Side-chain replacements in a minibinder against a ShlB/FhaC/HecB family protein

The target is a ShlB/FhaC/HecB family hemolysin secretion/activation protein from Enterobacterales, possibly a single domain of it. The site comprises β-strand residues near the C-terminus of the sequence shown, together with nearby loops. All structures and binding effects described here are computed, and none has been measured.

Target sequence: MVNLDLEGSVNFRVYENWLNYSPHFSLQYSPDSLSSLNRFSLANRWTVRGFDGEYSLQDNKGWYWRNDLSWIIPGKPIQPYIGVDAGQVYGNYNQQYYTGKTAIGSAVGLRGKLLQTRFDLFAGTPLKKPQAFHTDPLTLGFSLQWKY

Starting 94-residue minibinder: GRRIRLRADAAAARAVLANLLAKGPSLPEEFRRLGFPELNIELFHNRRADGGIRARLYVTYEFDRVPDDRIQALVDLVRSLVPPKSSAFVEIHD

Folding the sequences together gives this model.
């Protein structure tokens, strides 16, 4: 099994505003059928956003590409952002459930850090999914993270 | 790594959120005492196509380096957020 992860972060300016572009590409390749613990999965908060996470696209091979564009507001602990993510799975597992292999989704949100707490308040919606794939059309949520 | 997830209906999710807010900073400190390097709490709220509302709460923590005997203490701590006689349940997920 081979896993590749590539991450970037680029700050740039448009007029008086600073923006950040943060891509993340992840790829998994395996010739063997995998257990559920090791399958590559899409359509959740950690892969392709905009899906409710109740069901996922899974197989032994796949990739996703997450893309965040954030507004860096001077002196503020909050950064508004938009995200568009895409991915595909390949193999013999996913085709047992769906004819399609692609998930594309979007998110908008506010993220920041105050003291030791990181927060993210977000909304998301799917943009493309297999025809029979069930997911709620709107996901709202928040995340709180403490690191010591 | 492994994650602990709590799934609850809308009523149970509101009660869990109230308990989480009432604990405030003490909850991260309880995780720190158990030796966990971080705590993540995520709430997902979905609007159904029929206009109804479904809420799901995830308390997510990765514990690749945690001894097995401390995993039960972590599960018990997460369960303490759940009101008695609730339909919520706790699961371990990778």
């Amino acid at each position: 099994m081979v896993n590749l992860d590539l991450e970037g972060s680029v700050n740039f300016r448009v007029y008086e505003n600073w923006l950040n572009y943060s891509p993340h590409f992840s790829l998994q390749y395996s010739p063997d059928s995998l257990s559920s613990l090791n399958r590559f999965s899409l359509a959740n908060r950690w892969t392709v956003r905009g899906f409710d996470g109740e069901y996922s696209l899974q197989d032994n091979k796949g990739w996703y590409w997450r893309n965040d564009l954030s507004w860096i507001i001077p002196g503020k602990p909050i950064q508004p952002y938009i995200g568009v993510d895409a991915g595909q799975v390949y193999g013999n597992y996913n085709q047992q459930y769906y004819t399609g292999k692609t998930a594309i989704g979007s998110a908008v949100g506010l993220r920041g850090k105050l003291l030791q707490t990181r927060f993210d308040l977000f909304a998301g919606t799917p943009l493309k999914k297999p025809q029979a794939f069930h997911t709620d059309p709107l996901t709202l949520g928040f995340s709180l993270q403490w690191k010591y | 790594g492994r994650r602990i997830r709590l799934r609850a209906d809308a009523a149970a999710a509101r009660a869990v959120l109230a308990n989480l807010l009432a604990k405030g900073p003490s909850l991260p400190e309880e995780f720190r005492r158990l030796g966990f390097p971080e705590l993540n709490i995520e709430l997902f709220h979905n609007r159904r196509a029929d206009g109804g509302i479904r809420a799901r709460l995830y308390v997510t923590y990765e514990f690749d380096r945690v001894p097995d005997d401390r995993i039960q203490a972590l599960v018990d701590l997460v369960r303490s957020l759940v009101p008695p006689k609730s339909s919520a349940f706790v699961e371990i997920h990778d």

Each design is made from, and compared with, the best design so far, called the parent.

The first design carries Leu43Tyr in the binder's second strand. Leu43 has no assignable contacts, because the starting binder cannot be placed reliably on the target. Predicted affinity following Leu43Tyr turns out far higher, and this design becomes the parent. Tyr43 lies against target Phe142, and their backbones are hydrogen-bonded. Leucine could make the same backbone bond, so the gain presumably comes from the side chain stabilizing this strand pairing.

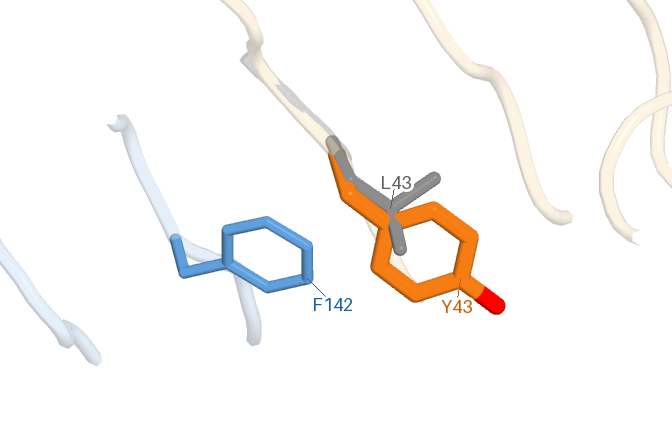
Leu43Tyr beside target Phe142, with the old side chain gray, the new one orange and target residues blue. These views use one predicted model apiece and draw its polar contacts as dashes; a bond that most other predictions lack is treated as absent in the text.

Pro28Asp+His45Asn alters a first-helix proline that rests on target Tyr148 and a second-strand histidine that contacts target Leu140 and pairs with its backbone. It yields a binder expected to grip the target far less firmly than the parent. No dependable complex emerges. Lost packing at either position could be responsible.

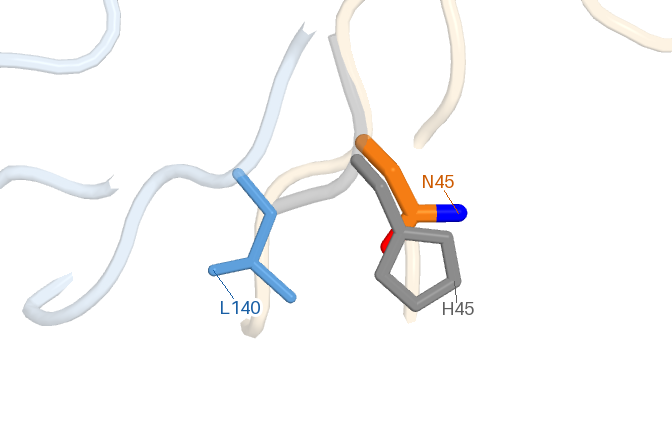
His45Asn beside target Leu140.

Tyr43Phe removes the hydroxyl from the binder residue paired with target Phe142. The consequence is that modelled binding worsens sharply, leaving the binder's placement uncertain. An aromatic ring alone thus appears insufficient, although the parent's contacts do not explain why the hydroxyl matters.

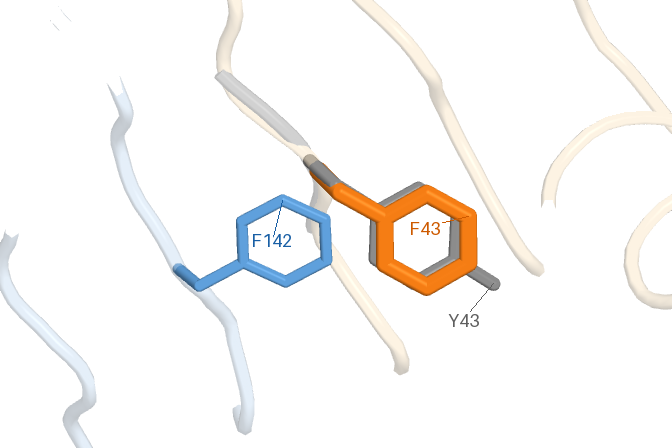
Tyr43Phe beside target Phe142.

Asn46Glu+Arg54Pro changes the binder's second and third strands. Asn46 touches target Asp136 and hydrogen-bonds to Thr139, while Arg54 forms salt bridges with target Asp52, Glu54 and Asp136. Introducing the pair is predicted to lower binding greatly, and no reliable arrangement is found. Adding negative charge and removing positive charge beside this acidic patch is probably unfavorable, and proline may also disrupt the strand.

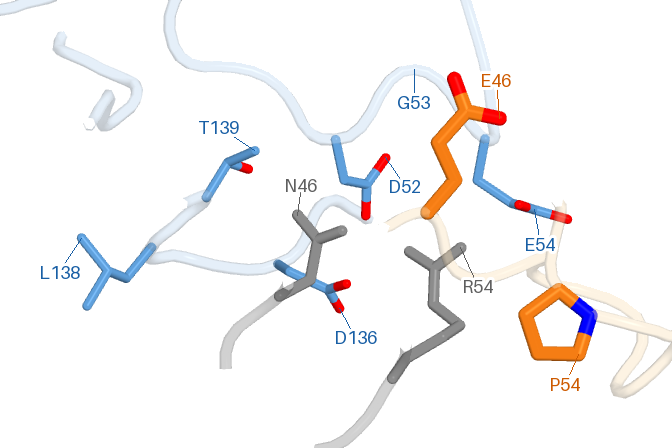
Asn46Glu+Arg54Pro laid onto the parent's pose, near target Asp52, Glu54, Asp136 and Thr139.

Arg5His replaces a first-strand residue that only grazes target Trp46. Computed affinity following the replacement turns out lower. His5 makes no persistent target contact, but the loss of so marginal an interaction does not clearly account for the decline.

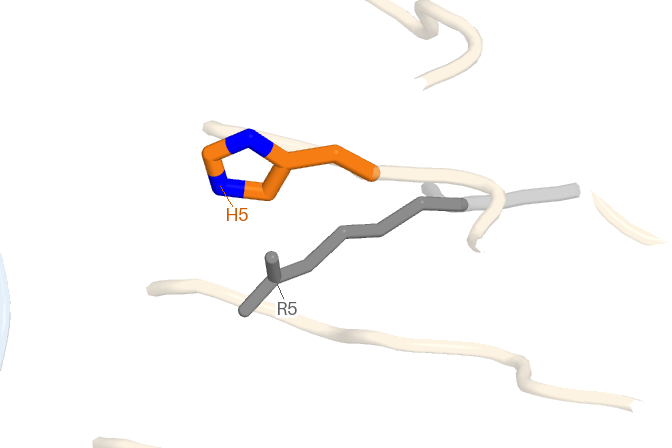
Arg5His, with the parent binder laid onto the new pose and no target residue near enough to draw.

In Ala49Asp+Arg56Asp, the original loop alanine brushes target Pro137, and the third-strand arginine bonds to the backbone of target Asp52 and forms a salt bridge with Glu54. The pair yields a binder predicted to hold the target far more firmly, and both replacements are carried forward. Asp49 contacts and hydrogen-bonds to target His134. Asp56 forms a salt bridge with target Arg45, although it also lies near the like-charged Glu54. Elsewhere, binder Arg3 and Leu17 gain packing against target Trp46 and Phe142, respectively, while binder Glu38 loses its bond to Gln145 and binder Arg47 leaves Leu138. The new polar pairings plausibly outweigh these costs, but neither replacement can be credited alone.

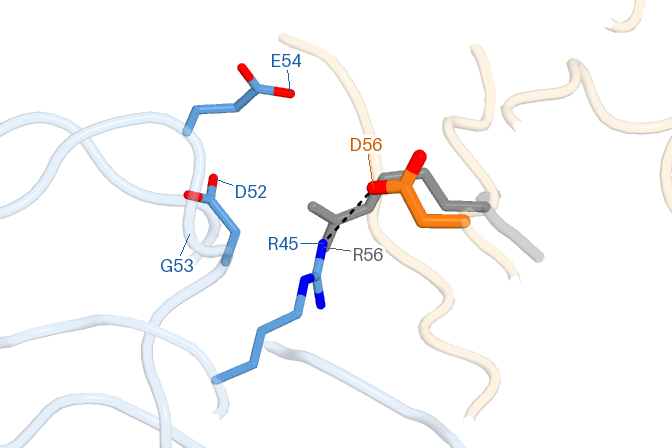
Arg56Asp among target Arg45, Asp52, Gly53 and Glu54.

Arg32Trp+Asn46Val replaces a first-helix arginine lying against target Tyr148, along with the asparagine that now hydrogen-bonds to target Arg45, Asp136, Thr139 and the Leu138 backbone. For this pair, predicted binding worsens greatly. The binder has no credible placement. Valine cannot supply those side-chain hydrogen bonds, though the bulky tryptophan may also contribute.

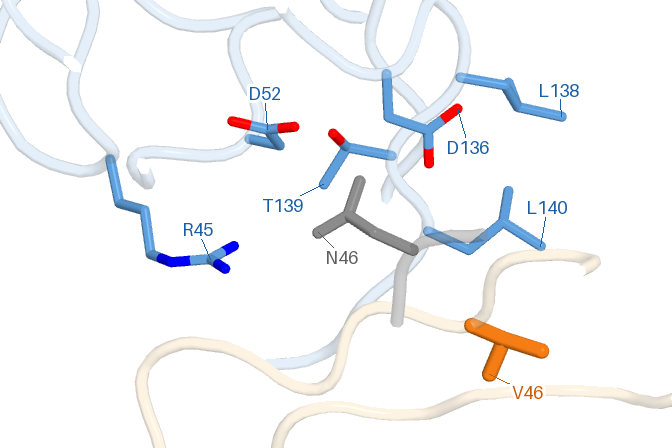
Asn46Val laid onto the parent's pose, near target Arg45, Asp136, Leu138 and Thr139.

Asn46Ser changes only that hydrogen-bonding asparagine, which also rests against target Asp52. Introducing it is expected to lower binding substantially. Ser46 retains only the contact and hydrogen bond with target Asp136, and target Arg45 exchanges its salt bridge with binder Asp56 for one with Glu42. Serine is polar but probably too short to span the partners that the amide reaches.

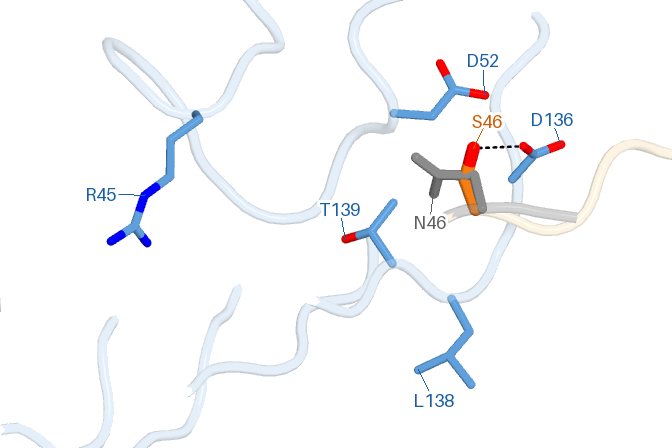
Asn46Ser among target Arg45, Asp52, Asp136, Leu138 and Thr139.

Asn46Ala reduces the same side chain, with its bonds to the target's polar patch, to a methyl group. Modelled affinity following this replacement turns out far lower. Ala46 merely skims target Asp52, Asp136, Leu138 and Thr139, and binder Phe44 shifts from target Arg45 toward Asp52. Because alanine adds neither bulk nor charge, loss of the amide's interactions is the likely cause.

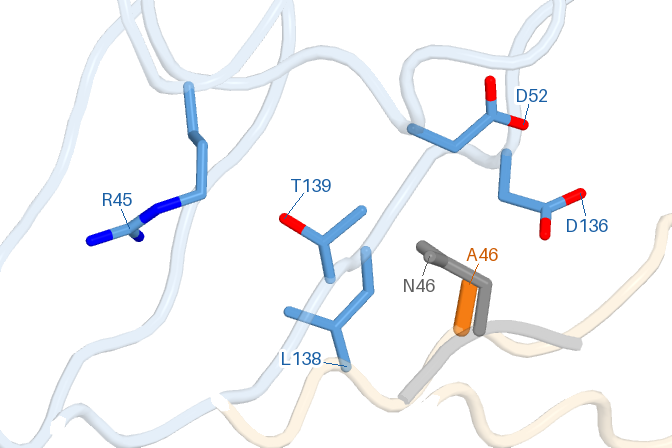
Asn46Ala among target Arg45, Asp52, Asp136, Leu138 and Thr139.

Asn40Pro lies in the loop preceding the binder's second strand, where asparagine makes only glancing contact with target Ser143, Leu144 and Gln145. It yields a binder predicted to grip more firmly, which becomes the parent. Pro40 sits against Gln145, the backbone of binder Glu38 bonds to that same residue, and binder Leu20 and Leu27 settle onto target Trp146. In exchange, Leu20 leaves target Phe142, and binder Leu39 loses its backbone pairing with Trp146. Proline may restrict the loop to a shape that favors the new packing.

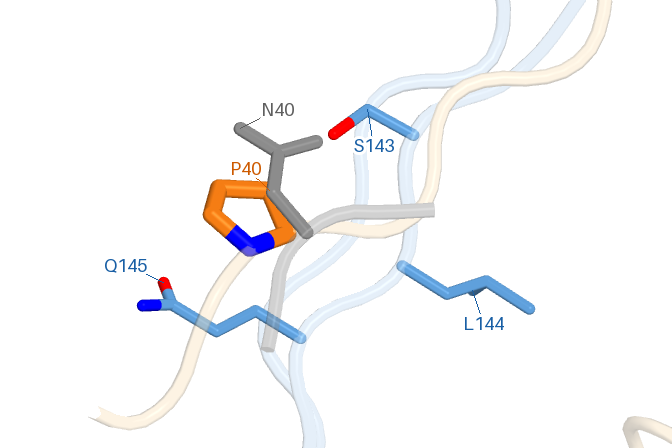
Asn40Pro beside target Ser143, Leu144 and Gln145.

Asn46Leu replaces the binder amide that, in this parent, bonds to target Asp136, Thr139 and the Leu138 backbone. Its consequence is much weaker computed binding, with no well-defined complex. Leucine approximates asparagine in size, suggesting that filling the space cannot substitute for hydrogen bonding.

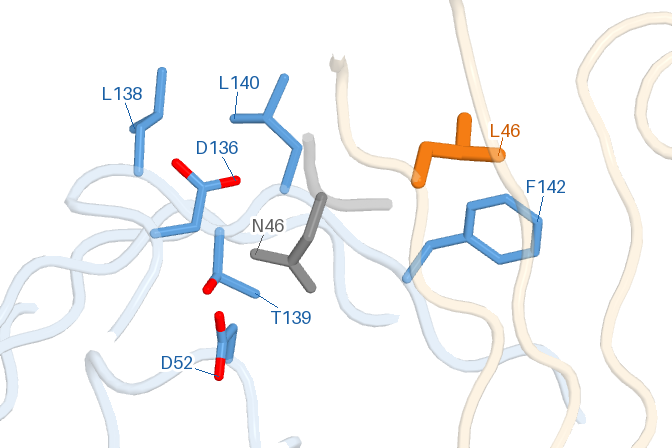
Asn46Leu laid onto the parent's pose, near target Asp52, Asp136, Leu138 and Thr139.

Arg3Leu+Tyr43Arg alters a first-strand arginine resting on target Trp46 and the tyrosine paired with target Phe142. Introducing both is predicted to lower binding steeply, and the binder can no longer be positioned with confidence. Losing the tyrosine is a plausible cause, given the results with leucine and phenylalanine there, but the effect of Arg3Leu cannot be separated.

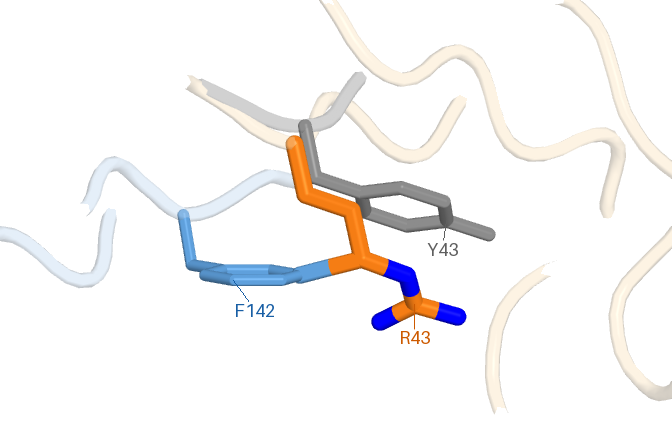
Tyr43Arg beside target Phe142.

Phe44Ala+Ala73Asp replaces a second-strand ring nestled against target Arg45, Trp46 and Phe122, and a second-helix alanine with no lasting target contact. Predicted affinity following the pair turns out far lower. No trustworthy binding mode remains. Removing the ring probably leaves a gap in the interface, although Asp73 could also destabilize the binder's helix.

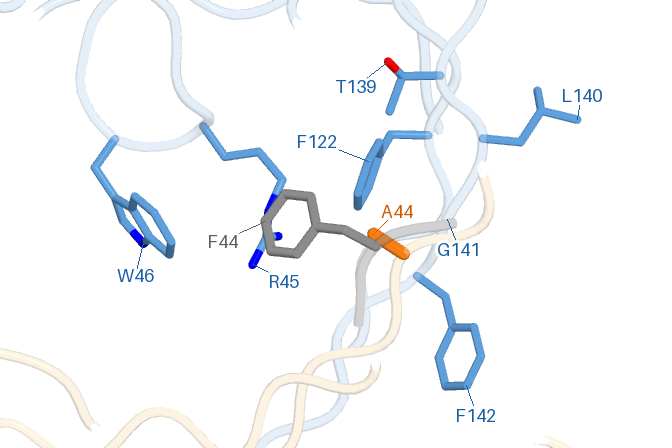
Phe44Ala with target Arg45, Trp46, Phe122 and the strand from Thr139 to Phe142.

Pro25Ala changes a first-helix residue at the fringe of target Trp146 and Tyr148. It yields a binder expected to hold less firmly than the parent. Ala25 has no stable target contact, binder Leu20 moves from Trp146 back to target Phe142, and binder Ile41 now meets Trp146. The proline may act indirectly by positioning the helix.

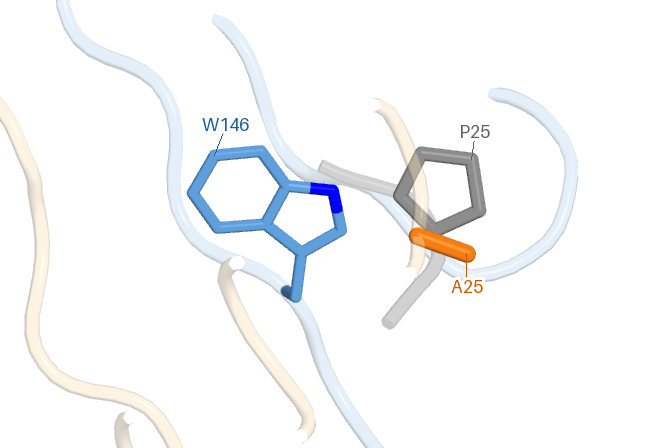
Pro25Ala beside target Trp146.

Arg2Ile replaces a loop residue near the binder's N-terminus that lightly touches target Leu37. As a consequence, modelled binding worsens greatly. Ile2 makes no sustained target contact, and binder Leu20 and Leu27 both leave target Trp146. Binder Glu38 no longer bonds to target Gln145 through its backbone, and Leu39 regains its pairing with Trp146. This partial reversal of the changes seen with Asn40Pro may underlie the loss, but the contacts do not show how position 2 causes it.

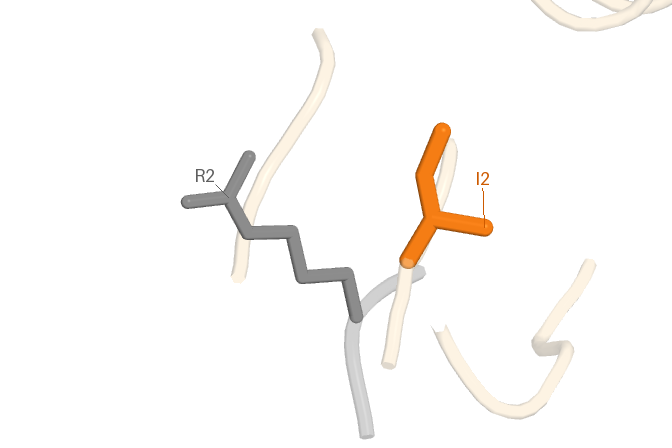
Arg2Ile, with the parent binder laid onto the new pose and no target residue near enough to draw.

The best design overall carries Asn40Pro+Leu43Tyr+Ala49Asp+Arg56Asp. It is predicted to bind far better than the starting binder, through a confidently modelled interface.

Final sequence: GRRIRLRADAAAARAVLANLLAKGPSLPEEFRRLGFPELPIEYFHNRRDDGGIRADLYVTYEFDRVPDDRIQALVDLVRSLVPPKSSAFVEIHD

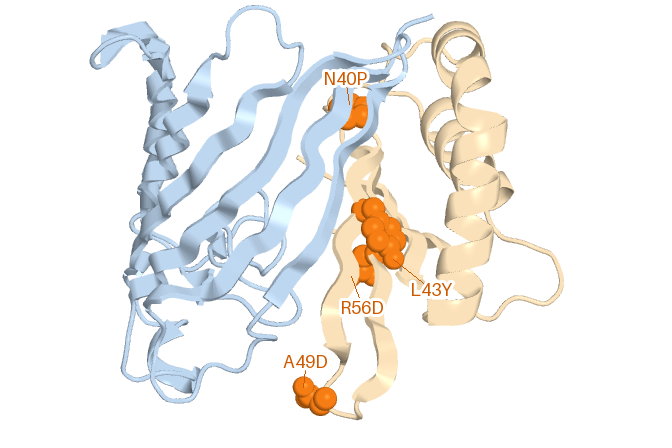
The final complex, with the target pale blue, the binder pale orange and side chains that differ from the start as orange spheres.

The predictions favor a binder that pairs a strand with the target, joining the backbones of binder Ile41, Tyr43 and His45 to target Leu144, Phe142 and Leu140. The clearest side-chain preferences are tyrosine at position 43, over leucine or phenylalanine, and asparagine at 46, whose amide reaches target Asp136, Thr139 and the Leu138 backbone. An aromatic ring at 44 also appears useful, though it is tested only in a paired replacement.

Around this strand, the favored design has proline at 40 and nonpolar Leu20, Leu27 and Pro28 against target Trp146. Its polar surface complements the target loops: binder Arg54 faces Asp52 and Glu54, while the jointly introduced Asp49 and Asp56 are favored near His134 and Arg45, although the Asp56 salt bridge is not among the final contacts. The predictions argue against shorter or nonpolar side chains at binder position 46, against removing the Tyr43 hydroxyl, and against assuming that Arg2, Arg5 and Pro25 are freely replaceable because they make little contact.